# A nanobody against the N-terminal strand of a DUF3630 protein

The most distinctive residue of this site was the target's N-terminal methionine, which began a β-strand lying beside a helix. The target was a DUF3630 family protein from a Chitinophagaceae bacterium, and the binder was a nanobody, numbered sequentially here. All structures and binding changes were computed, and none was confirmed by measurement.

Target: MSVTLRTNLGSTEAVLSDDGTLNLFYQIADIVSRDLKVRFLQKEDDVDSVNWIFRYKGQNFTLHYSIYNGISILPAASKDAERNNKVLTEMAIVVGSRLDNGTAVRKRA

Starting nanobody: QVQLQESGGGLVQAGGSLRLSCAASGSIRSIDKAGWYRQAPGKQREFVAISAGSVQVYAGSVKGRFTISRDNAKNTVYLQMNSLEPEDTAVYYCNVEDEVGSYWGQGTQVTVSA

In silico complex, binder last:
Amino acid sequence: MSVTLRTNLGSTEAVLSDDGTLNLFYQIADIVSRDLKVRFLQKEDDVDSVNWIFRYKGQNFTLHYSIYNGISILPAASKDAERNNKVLTEMAIVVGSRLDNGTAVRKRA
Amino acid sequence: QVQLQESGGGLVQAGGSLRLSCAASGSIRSIDKAGWYRQAPGKQREFVAISAGSVQVYAGSVKGRFTISRDNAKNTVYLQMNSLEPEDTAVYYCNVEDEVGSYWGQGTQVTVSA
Repeated sequence: MSVTLRTNLGSTEAVLSDDGTLNLFYQIADIVSRDLKVRFLQKEDDVDSVNWIFRYKGQNFTLHYSIYNGISILPAASKDAERNNKVLTEMAIVVGSRLDNGTAVRKRA
Repeated sequence: QVQLQESGGGLVQAGGSLRLSCAASGSIRSIDKAGWYRQAPGKQREFVAISAGSVQVYAGSVKGRFTISRDNAKNTVYLQMNSLEPEDTAVYYCNVEDEVGSYWGQGTQVTVSA
């Protein structure tokens, strides 16, 4: 799978899916919790978006879903792009590898 | 000892294409992660693309224009660069990691003229 690290005004995010579903968001949230060994500290579920906050390697991140933006991970702090890029890349590889290895909620024959 | 050799850089007009290659030789084992980074004059080295297993991660500035790929039988990593822009001008570095170490190439110059 392909992931994009997008930077706007010094803030970086890892776009995990441009057109993901809420079910895919929950699968990714399970992967984040289990494989990164984190807990979600705050869960904000709104009409058109979902924002779940976790802490990883000393830093806060949001796992984000919306019907317009898809699924992404973004840092709470906006001003450390190089460090954020390295950590976001690591998380993206873990999540992507698990989805490609068939942990996704997809029927197989 | 592991050696990386980049090739395929050069001078190209805006809108053009280049394909970079990075061949790993020596005592290299199965490649876990491979990537391309770049450094323009006066700037910090920046991430361009990484391939790890079946996952590719791209910088947003190159998404849709650059494609990373690997030929594991040849221990070679590629970066296909399309729709090149002057801002893509930089020295491009290959990085390869196996289970033992992380290795870097010497870099190849890419220059995109307007």

Initially, binder Ser54, Gln56, Tyr58 and Gly60 paired through their backbones with the target strand, Met1 to Leu5. Binder Ala52 and Val55 rested on the helix, and Val57 bridged strand and helix. Each design was compared with the baseline, the best sequence up to that point.

## CDR2 between strand and helix

S54D, V57I and A59P were predicted to make a poorer binder. Ile57 added target Ile93 to valine's contacts with Val3, Leu5 and Thr89, while Pro59, like alanine, only grazed the strand. Asp54 lost serine's hydrogen bond to target Asp100 and put like charges together, a plausible cause.

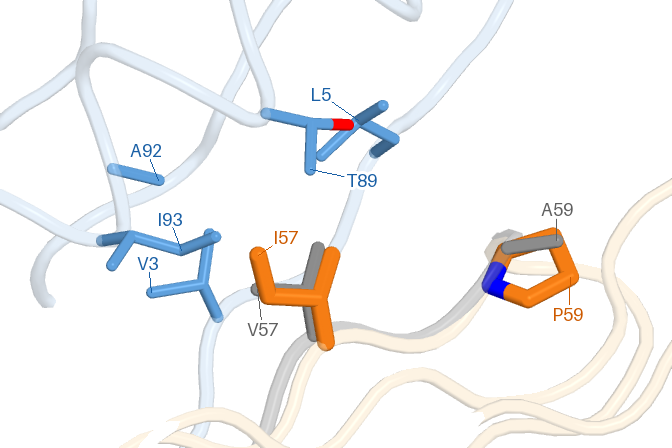
V57I and A59P near target Val3, Leu5 and Ile93, with old side chains gray, new ones orange and target residues blue. In every panel, a dashed line is a polar contact in that particular model; the discussion ignores those that don't recur across predictions.

A52F, V57Y and A59K sharply weakened predicted binding. No reliable complex emerged. Binder Ala52 had sat against target Ile93 and Val57 between strand and helix, so aromatic rings may have overfilled those spaces.

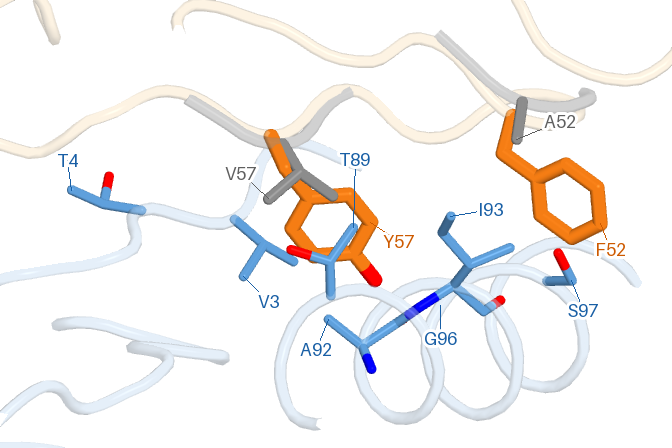
V57Y and A52F overlaid on the baseline pose, near target Val3, Thr89 and Ile93.

With S54D, Q56P and V57F, computed binding deteriorated greatly. The binder could not be placed with confidence. Gln56 had hydrogen-bonded through its backbone to target Met1 and Val3, and proline has no amide hydrogen to donate, though the other substitutions were also suspects.

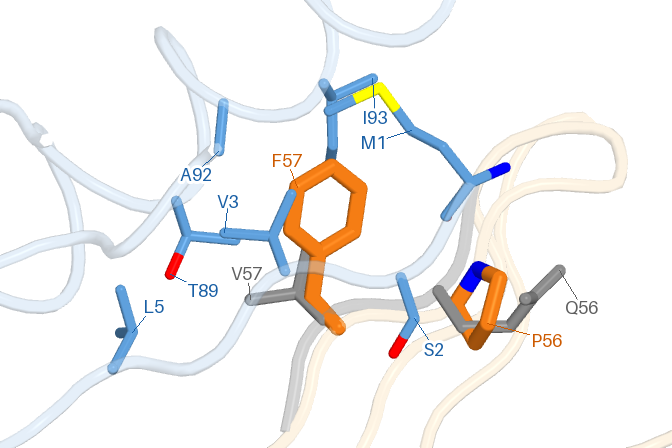
V57F and Q56P overlaid on the baseline pose, near target Met1, Val3 and Leu5.

The K33A, S54N, V57I variant was predicted to bind far worse. Ile57 again reached target Ile93, but Ala33 gave up lysine's faint touch on that residue. Asn54 kept only the backbone bond to target Met1, so even an uncharged replacement lost the hold on Asp100.

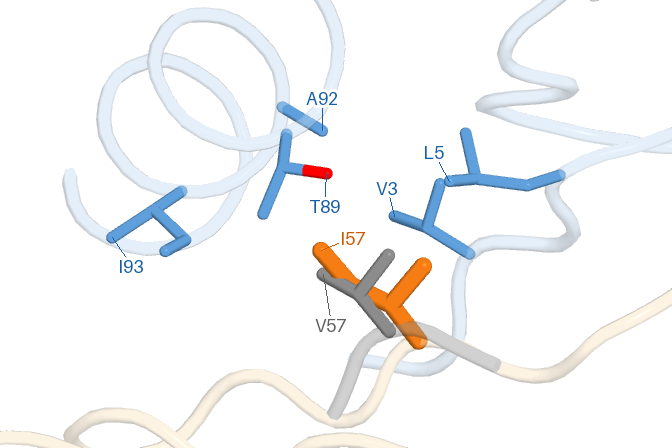
V57I beside target Val3, Leu5, Thr89 and Ile93.

With V55A and Y58R, the modelled binder held the target much less firmly. Its position became uncertain. Alanine probably covered target Gly96 and Ser97 less well than valine had, while arginine altered a residue whose backbone had paired with Val3 and Leu5.

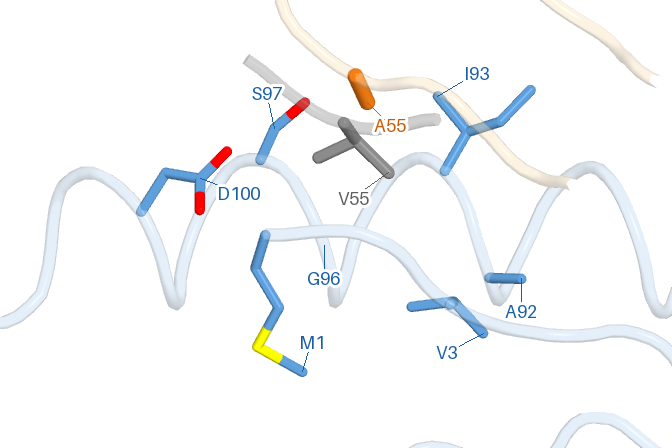
V55A near target Gly96 and Ser97.

I31F, V57I and E99D were predicted to give a better binder. Ile57 extended its hydrophobic packing to target Ile93, and binder Lys63 gained a hydrogen bond to target Thr4. Positions 31 and 99, in CDR1 and CDR3, made no lasting contact before or after. Ile57 was the likeliest contributor, though it was not tested alone. This became the baseline.

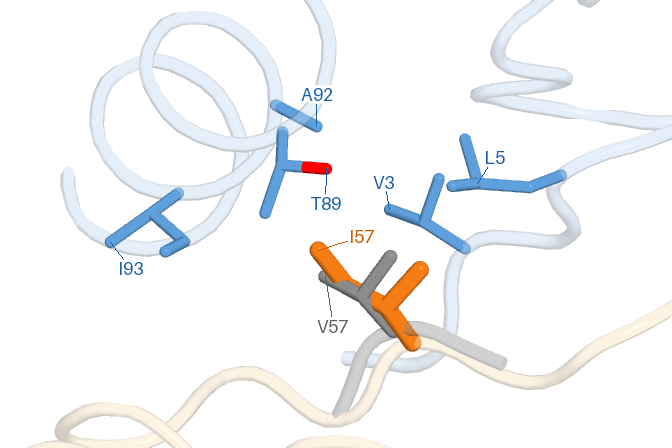
V57I among target Val3, Leu5, Thr89 and Ile93.

## The paired strand and its ends

S54L, Q56I and I57R weakened predicted binding severely. No dependable pose remained. Arginine brought a charge to Ile57's largely hydrophobic niche, and leucine lacked the hydroxyl with which to bond target Asp100; either could have hurt.

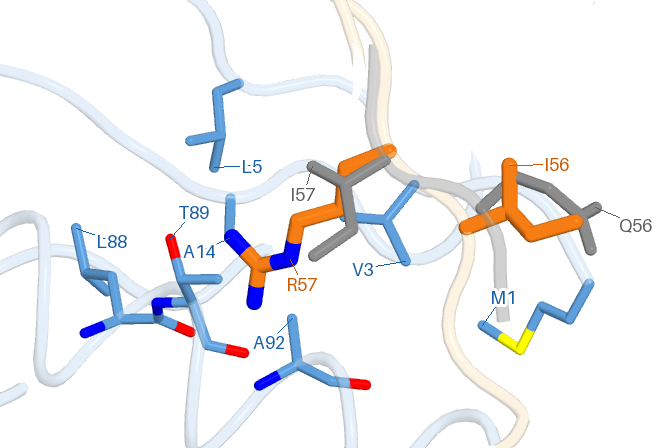
I57R and Q56I overlaid on the baseline pose, near target Val3, Leu5 and Thr89.

With S54T and Y58H, computed binding improved. Thr54 preserved the bonds to target Met1 and Asp100, and His58 preserved the backbone pairing with Val3 and Leu5. Unchanged contacts left the gain unexplained, although threonine's preference for extended backbones may have helped. Both substitutions were carried forward.

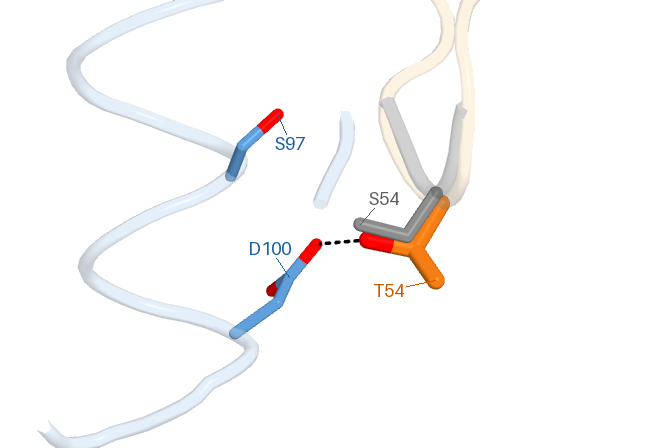
S54T beside target Ser97 and Asp100.

The T54S, Q56P, H58Y variant was predicted to bind much worse. It had no trustworthy pose. Two substitutions merely restored the previous baseline, which had docked, so this pointed to Pro56, presumably through disrupted pairing with target Met1 and Val3.

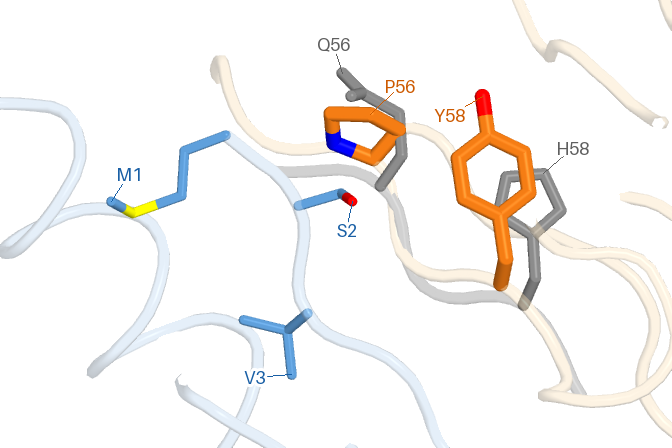
H58Y and Q56P along target Met1, Ser2 and Val3.

With I50V, A52L and A59P, the predicted hold was far looser. The docking became unreliable. Valine shortened a side chain that had leaned on target Thr89, and leucine may have crowded Ile93. Pro59, beside the strand, had been compatible with docking earlier.

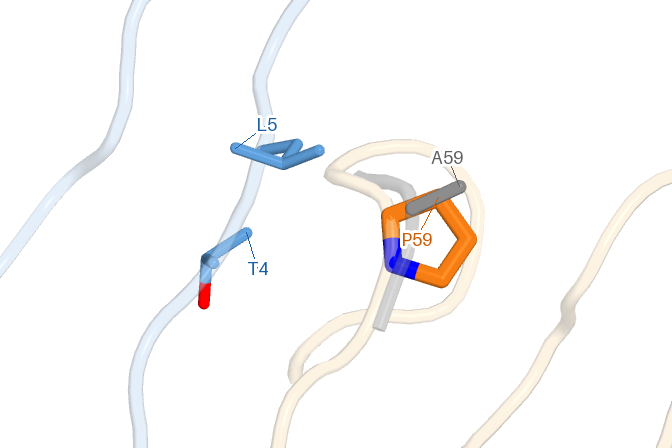
A59P next to target Thr4 and Leu5.

I57V, H58Y and V100D were predicted to leave a poorer binder. Val57 lost target Ile93, and new contacts from binder Tyr58 and Gln56 to target Ser2 evidently did not compensate. The binder's own position 100, in CDR3, formed no stable contact with either side chain.

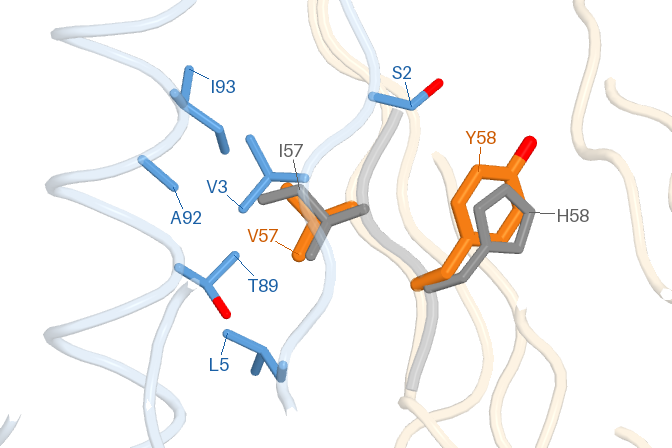
I57V and H58Y near target Ser2, Val3 and Ile93.

## The helix face

A52T, T54I and V55I greatly weakened predicted binding. Thr52 still touched target Ile93, and Ile55 added Met1 to its Gly96 contact. However, Ile54 lost the hydrogen bond to target Asp100, and Ile57 slipped off Ile93, suggesting that the extra bulk shifted the loop.

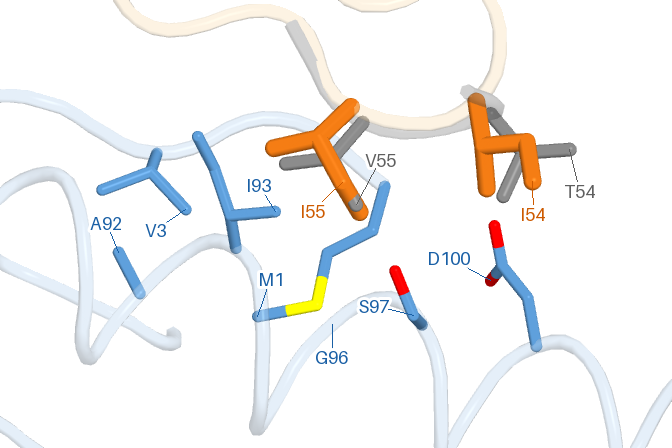
V55I and T54I near target Met1, Gly96 and Asp100.

With A34M, G53L and V100D, computed binding improved. Leu53 lay against target Ser97, where glycine had made no steady contact, and binder Lys33 settled onto target Ile93. Binder positions 34 and 100 stayed out of contact. Greater coverage of the helix was a reasonable explanation, and all three substitutions entered the baseline.

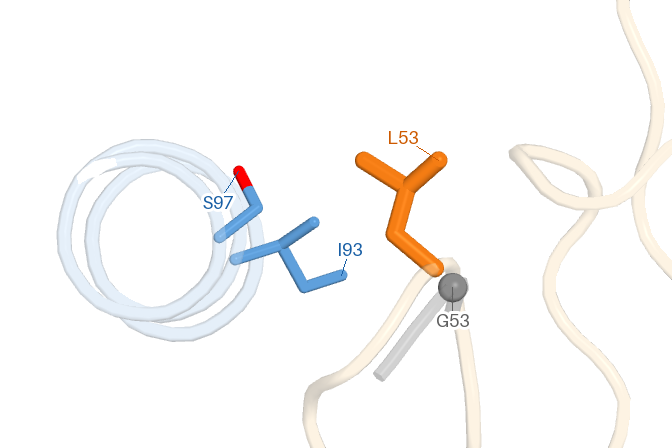
G53L beside target Ile93 and Ser97.

The Q56F, I57W variant was predicted to bind far worse. No convincing complex formed. Both residues belonged to the paired strand, and tryptophan was probably too large for Ile57's place among target Val3, Leu5, Thr89 and Ile93.

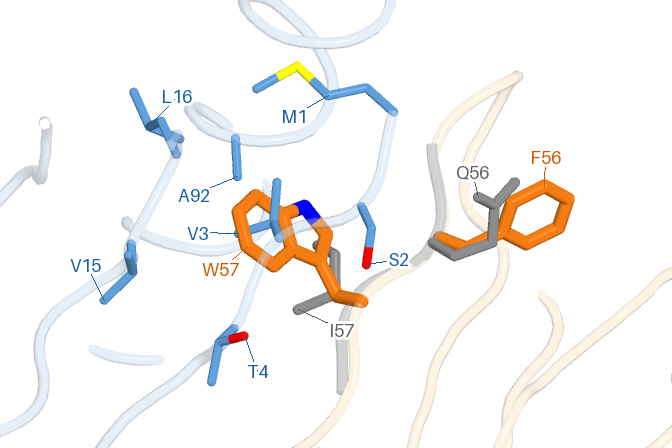
I57W and Q56F overlaid on the baseline pose, near target Met1, Val3 and Ala92.

With L53Y, V55I and A59G, the modelled grip was much weaker. Tyr53 still met target Ser97, and Gly59 still brushed the strand. Ile55 kept target Ile93 and Gly96 but traded Ser97 for Met1. These modest changes did not explain so large a drop, though glycine may have loosened the backbone.

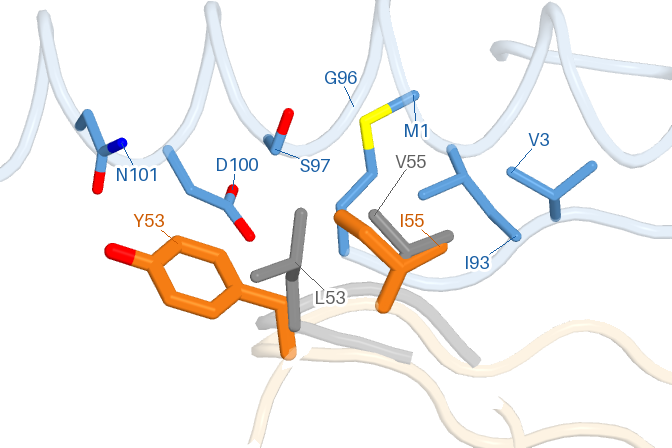
V55I and L53Y near target Met1, Gly96 and Ser97.

A52T, L53Q and V55E were predicted to make a far poorer binder. The pose was unresolved. All three put polar groups where nonpolar side chains had covered target Ile93, Gly96 and Ser97, and burying glutamate near target Asp100 was probably costly.

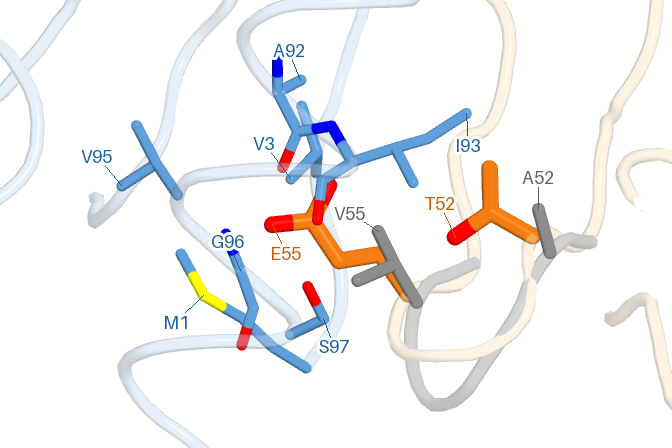
V55E and A52T overlaid on the baseline pose, near target Ile93, Gly96 and Ser97.

## The whole interface

The best design carried I31F, A34M, G53L, S54T, V57I, Y58H, E99D and V100D. It was predicted to bind far better than the start, with a confidently modelled interface.

Final nanobody: QVQLQESGGGLVQAGGSLRLSCAASGSIRSFDKMGWYRQAPGKQREFVAISALTVQIHAGSVKGRFTISRDNAKNTVYLQMNSLEPEDTAVYYCNVEDDDGSYWGQGTQVTVSA

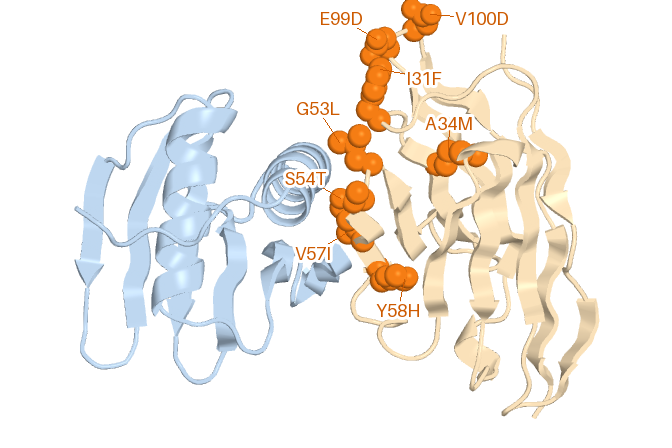
The final complex, with the target pale blue, the binder pale orange and substituted side chains as orange spheres.

The predictions favored a CDR2 strand whose backbone, at binder positions 54, 56, 58 and 60, paired with target Met1, Val3 and Leu5. Position 54 did best with a small hydroxyl side chain bonded to target Asp100, and 57 with isoleucine reaching Ile93. Nonpolar Ala52, Leu53 and Val55 covered the helix, helped by Lys33. Binder Phe47 rested on target Leu5, and Lys63 formed a salt bridge with target Asp18.

The predictions disfavored designs with proline at 56, aromatics or arginine at 57, anything larger than alanine at 52, a replacement for Val55, or no hydroxyl at 54. Because substitutions always came in groups, these preferences remained inferences.